# A nanobody on the helical face of a YdhG-like protein

The surface covered by this nanobody was largely helical, with hydrophobic side chains lying among several glutamines. It belonged to the target, a YdhG-like domain-containing protein from Lactobacillaceae. All structures and changes in binding described here were computed, and none was measured.

Target sequence: MTTFAQYLAQIDSPTHRDQFAAVLQWVAQQDPQLTGVIKWNQPMFTAHGTFILGFFAAQHHFTVGPEQVIFDQFLPQIKAQSLKHGKKTFQIPFDQPVPYDLLGQLLQATLTLKATTTSFWWRG

Starting nanobody: QVQLVESGGGLVQPRGSLRLSCAASGFKGPIVFMSWYRQAPGKEREMVSTILVPGNIKNYSDSVKGRFTISRDNAKNTVYLHMNSLKPEDTAVYYCNALSRRSSPWGQGTQVTVSS

Residues are numbered sequentially along each chain, without an antibody numbering scheme. One helical stretch of the target presented Val69, Gln73, Phe74, Pro76 and Gln77, and another presented Gln105, Gln108, Ala109, Thr112 and Leu113. The binder's CDR1 reached both stretches, CDR2 lay mainly along the second, and CDR3 met Val69 and Leu113. Each mutant was built from the running best, initially the starting nanobody, and compared with it.

## The loops across the two helical stretches

The first mutant had histidine in place of Pro30 in CDR1 and methionine in place of Leu99 in CDR3. The proline had no steady target contact, while the leucine packed against the target's Val69 and Leu113. Against the running best, the pair was predicted to leave a far poorer binder. No reliable pose emerged. Both replacements gave up a constrained shape for a more flexible one, which may have loosened the fit, but their effects could not be separated.

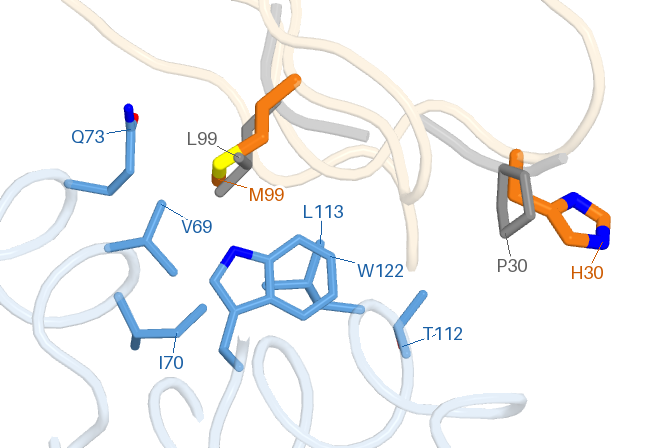
Histidine in place of Pro30 and methionine in place of Leu99, with the target's Val69, Thr112 and Leu113; old side chains are gray, new ones orange and target residues blue. In every panel, a dashed line is a polar contact in that particular model; some don't hold up in repeat predictions, and the text doesn't count them.

Next came tyrosine in place of Phe33 in CDR1 and valine in place of Leu52 in CDR2. The phenylalanine rested on the target's Gln73, Phe74 and Ala109, and the leucine on Gln105 and Ala109. Predicted binding was severely impaired, and the binder could not be placed with confidence. An added hydroxyl may have been hard to bury, or the shorter valine may have left a gap.

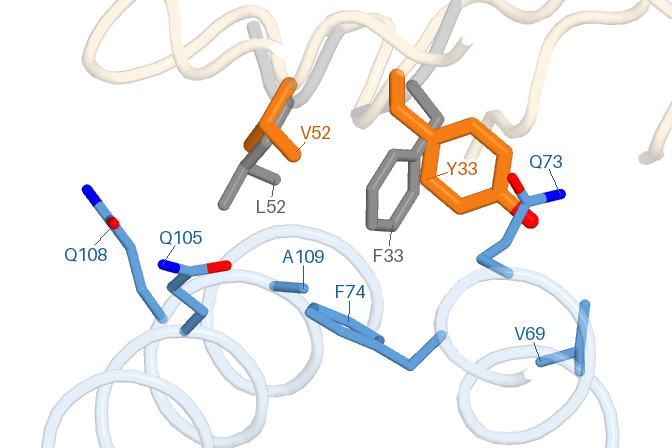
Tyrosine in place of Phe33 and valine in place of Leu52, laid onto the earlier pose, with the target's Gln73, Phe74, Gln105 and Ala109.

The third mutant carried leucine in place of Gly55 in CDR2 and glycine in place of Ser103 in CDR3. Gly55 only grazed the target's Gln108, and Ser103 made no lasting contact. Modelled binding improved greatly over the running best, and both replacements were carried forward. Leu55 packed against the target's Gln105 and Gln108, while Gly103 remained out of contact. Glutamine's methylene groups offer a surface for nonpolar packing, so the leucine was the likelier contributor, although it was not tested alone.

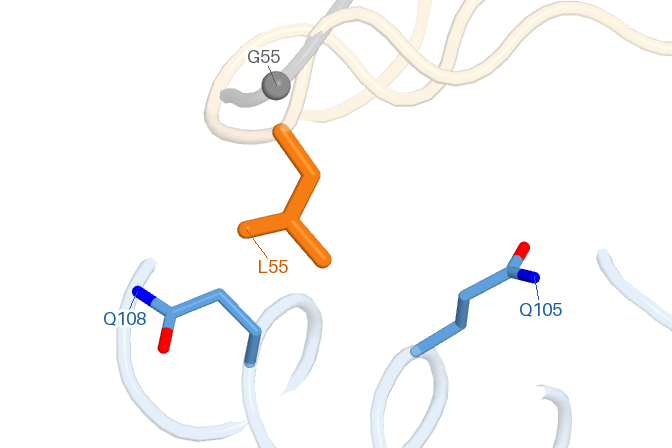
Leucine in place of Gly55, with the target's Gln105 and Gln108.

## The edges of CDR1 and CDR2

Threonine in place of Lys28 was combined with phenylalanine in place of Gly29, at two CDR1 positions with no steady hold on the target. After these replacements, the computed affinity was much lower. Neither new residue engaged the target, so direct contacts did not explain the result.

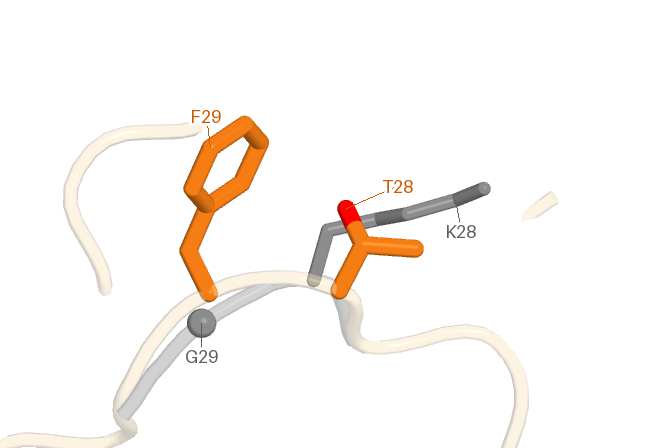
Threonine in place of Lys28 and phenylalanine in place of Gly29, with no target residue near enough to be drawn.

In CDR2, asparagine was put in place of Pro54, which by then packed only on the target's Thr112. This was predicted to give a poorer binder than the running best. Asn54 merely brushed the target's Gln108 and Thr112, and contacts shifted elsewhere. The binder's Thr50 gained a hydrogen bond to Gln73, Arg101 reached Leu113, and Asn59 moved from Gln77 to Pro76, while Leu52 lost Gln105 and Leu99 lost a contact it had acquired with Gln73. The proline ring probably both supplied packing and held the loop in shape.

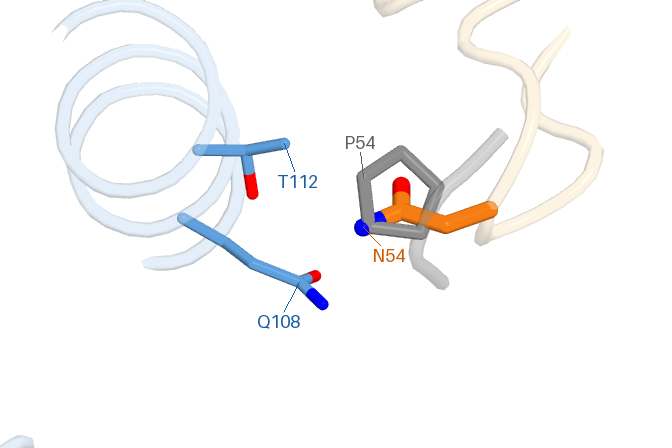
Asparagine in place of Pro54, with the target's Gln108 and Thr112.

Phenylalanine in place of Gly29, a residue without steady target contacts, was then tried alone. Binding was strongly impaired in the model. Phe29 again stayed clear of the target. The binder's Pro30 lost the packing it had by then developed on the target's Thr112, and framework Met47 gained a contact with Gln73. This replacement therefore sufficed for a large predicted loss, perhaps because the loop needed a backbone conformation that glycine adopts easily.

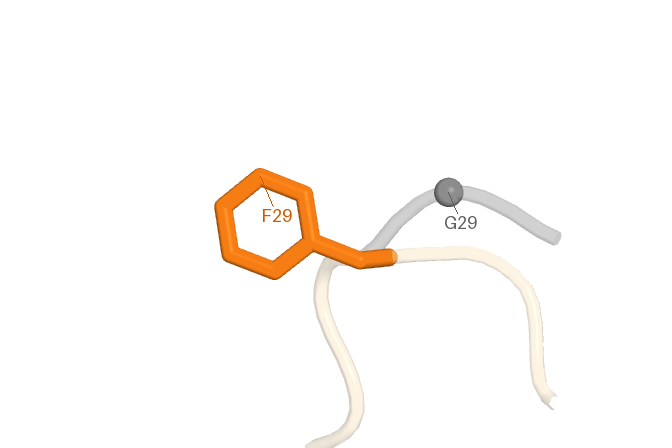
Phenylalanine in place of Gly29, with no target residue within drawing range.

## The contacts around the target's Gln73, Gln77 and Gln105

Another mutant had arginine in place of Leu52 and threonine in place of Leu99. Leu52 lay against the target's Gln105 and Ala109, and Leu99 against Val69, Gln73 and Leu113. Predicted binding deteriorated sharply versus the running best, and no dependable pose was found. Putting a charged group and a small polar group where two leucines had packed plausibly cost hydrophobic contact, though either could have been responsible.

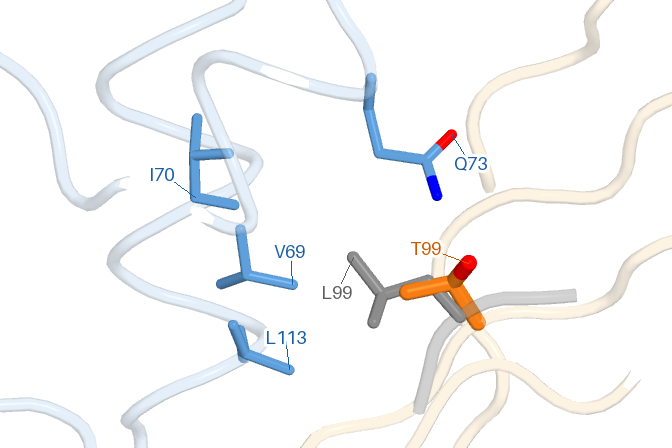
Threonine in place of Leu99, laid onto the earlier pose, with the target's Val69, Gln73 and Leu113.

Aspartate in place of Ser35 in CDR1 was paired with threonine in place of Ile57 in CDR2. The serine, originally hydrogen-bonded to the target's Gln73, now scarcely reached it, and the isoleucine packed on Gln105. After this pair, the expected affinity was higher, and the mutant became the running best. Asp35 formed a hydrogen bond to Gln73 and Thr57 kept the packing on Gln105, although the binder's Leu99 let go of Gln73. A carboxylate is a good acceptor for a glutamine amide, which may account for the gain, but the threonine's share was unknown.

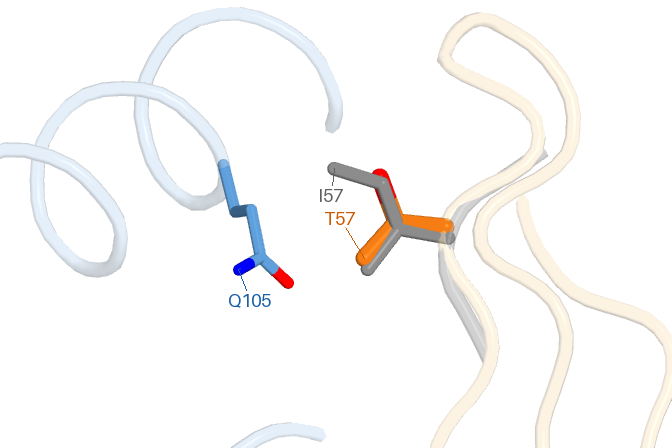
Threonine in place of Ile57, with the target's Gln105.

Two CDR2 replacements followed, glycine in place of Leu52 and phenylalanine in place of Asn59. The old residues touched the target at Gln105 and Ala109, and at Gln77, respectively. The predicted result was a far poorer binder, with no trustworthy pose. Glycine removed the leucine's packing surface entirely, while a large ring may have crowded the space beside Gln77.

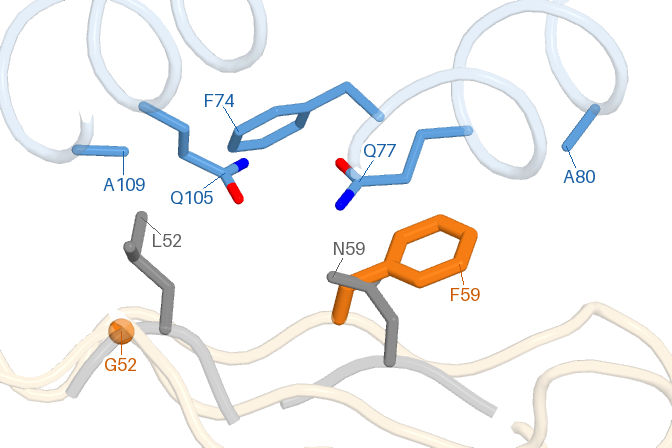
Glycine in place of Leu52 and phenylalanine in place of Asn59, with the target's Gln77, Gln105 and Ala109.

Also in CDR2, proline in place of Thr50 accompanied leucine in place of Asn59. Thr50 lightly touched the target's Gln73, and Asn59 rested on Gln77. Computed binding was heavily impaired, and the pose was uncertain. Proline lacks a backbone amide hydrogen and may have disturbed the strand leading into the loop. Alternatively, position 59 may have needed a polar side chain, since both mutants that made it hydrophobic fared badly.

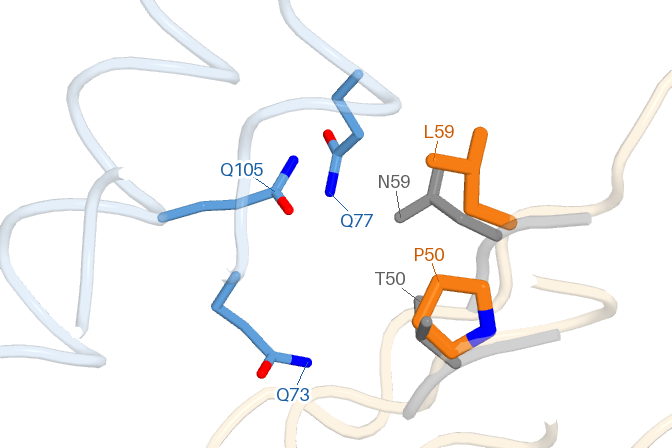
Proline in place of Thr50 and leucine in place of Asn59, laid onto the earlier pose, with the target's Gln73 and Gln77.

## CDR3 and the contacts beside the target's Phe74

Serine in place of Thr57 was tested with glycine in place of Arg101 in CDR3. The threonine packed on the target's Gln105, and the arginine on Trp122, in a loop beyond the helices. Modelled binding fell far below that of the running best. Ser57 hydrogen-bonded to Gln105 and the binder's Leu99 regained Gln73, but Gly101 only skimmed the target's Leu113, Trp122 and Gly124. Arginine can lie broadly against an indole ring, and losing that contact was the more likely, though unproven, cause.

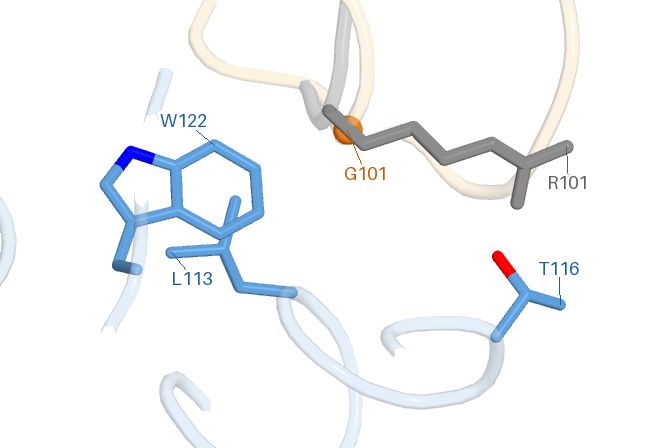
Glycine in place of Arg101, with the target's Leu113, Thr116 and Trp122.

The next mutant had serine in place of Phe33 and valine in place of Thr57. Phe33 packed on the target's Gln73 and Phe74, and Thr57 on Gln105. The predicted affinity was much lower afterwards, and no pose could be assigned confidently. Valine resembles threonine in shape, so removal of the aromatic ring seemed the more disruptive change.

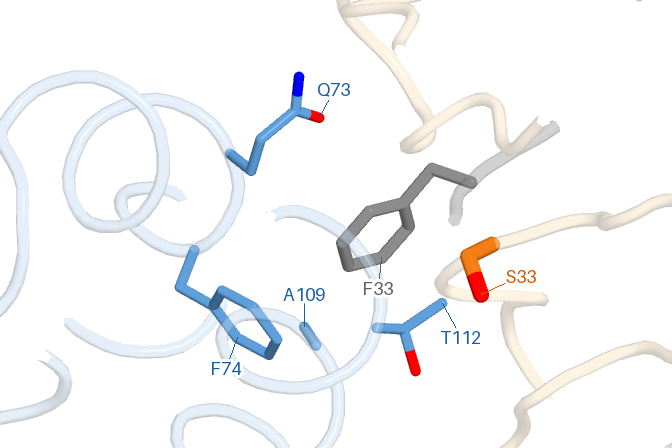
Serine in place of Phe33, with the target's Gln73, Phe74, Ala109 and Thr112.

Alanine in place of Phe33 changed only the side chain lying against the target's Gln73 and Phe74. It was predicted to leave a far poorer binder than the running best, again without a credible pose. A methyl group, although nonpolar, was presumably too small to fill the ring's place.

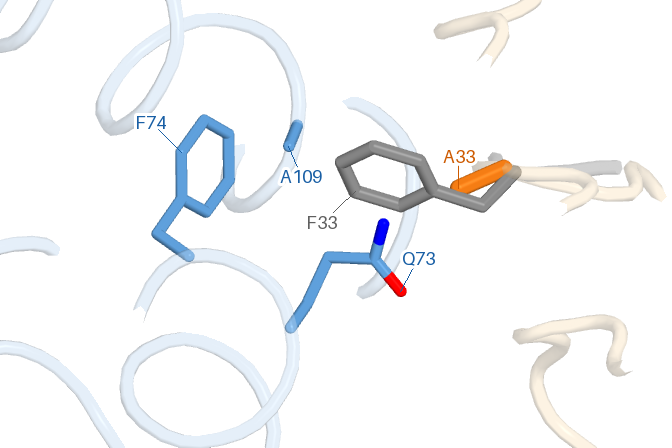
Alanine in place of Phe33, with the target's Gln73, Phe74 and Ala109.

In CDR3, arginine was introduced in place of Ser104, which had no persistent target contact. Binding was improved in the model, and this replacement was carried forward. Arg104 formed a hydrogen bond to the target's Gln73. Its long side chain apparently spanned a distance that serine could not, giving the glutamine a donor in addition to the acceptor at the binder's Asp35.

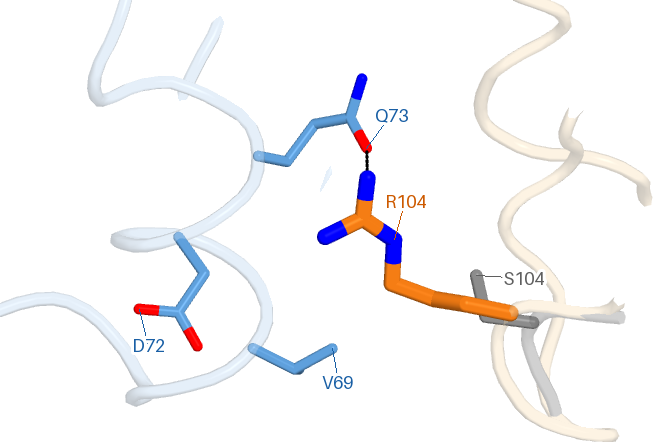
Arginine in place of Ser104, with the target's Val69, Asp72 and Gln73.

Serine in place of Phe33 was then examined alone, with the original ring still resting on the target's Gln73 and Phe74. Predicted binding deteriorated steeply versus the running best, and the binder found no well-defined placement. Serine thus needed no accompanying replacement to cause the loss, probably because it left the same space empty as alanine had.

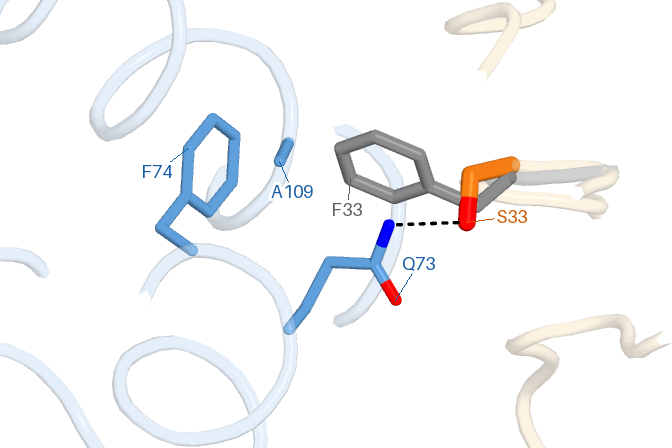
Serine in place of Phe33, with the target's Gln73, Phe74 and Ala109.

Isoleucine in place of Phe33 set a branched aliphatic group where the ring had met the target's Gln73 and Phe74. After this replacement, the computed affinity was much lower. Ile33 still packed on both residues. Elsewhere, the binder's Arg101 gained a hydrogen bond to Thr116 and Arg104 gained packing on Gln73, but Leu55 lost Gln105 and Leu99 lost Leu113. Hydrophobicity alone seemed insufficient, and the flat ring may have seated the binder so that its other loops fitted.

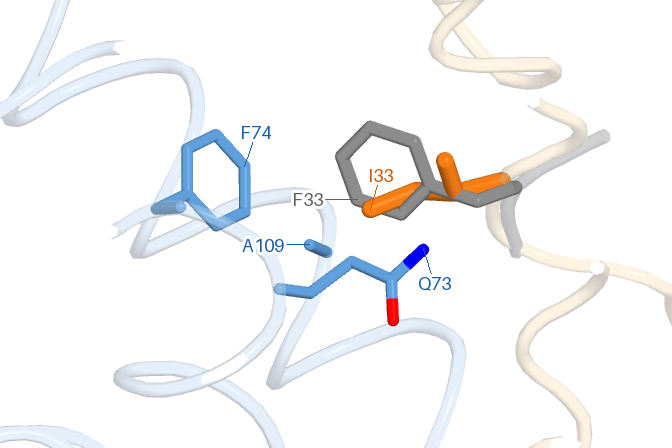
Isoleucine in place of Phe33, with the target's Gln73, Phe74 and Ala109.

## The interface as a whole

The best design overall had aspartate in place of Ser35, leucine in place of Gly55, threonine in place of Ile57, glycine in place of Ser103 and arginine in place of Ser104. It was predicted to bind far better than the starting nanobody, and its interface was modelled with confidence.

Final nanobody: QVQLVESGGGLVQPRGSLRLSCAASGFKGPIVFMDWYRQAPGKEREMVSTILVPLNTKNYSDSVKGRFTISRDNAKNTVYLHMNSLKPEDTAVYYCNALSRRGRPWGQGTQVTVSS

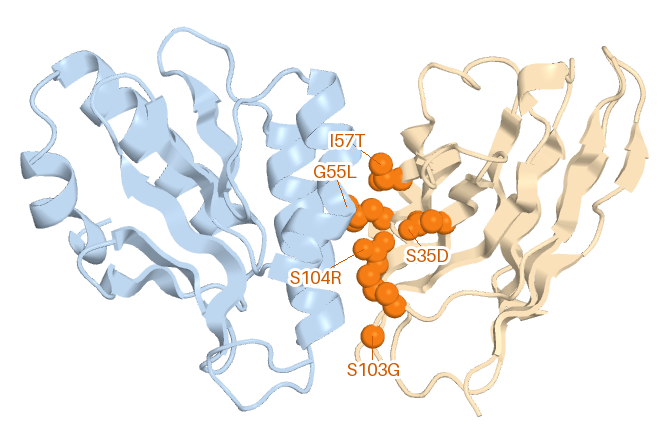
The final complex, with the target pale blue, the binder pale orange and the side chains that differ from the start shown as orange spheres.

The predictions favored a binder with phenylalanine at position 33, against the target's Gln73 and Phe74, and with hydrogen-bonding partners for Gln73 at positions 35 and 104, here aspartate and arginine. They also favored nonpolar packing along the second helical stretch, from Val32, Leu52, Pro54, Leu55 and Leu99, with threonine accommodated at 57. Asn59 beside the target's Gln77 and Arg101 against Trp122 appeared worth keeping. The evidence was firmest for binder positions 29, 33, 54 and 104, which were changed singly; the rest came from paired replacements or contacts alone.

The changes to avoid, according to the predictions, were a small or aliphatic residue at 33, a bulky ring at Gly29 and a polar amide at Pro54. Less certainly, they argued against tyrosine at 33, against replacing the leucines at 52 and 99, against a large hydrophobic group at 59 and against stripping the side chain from 101.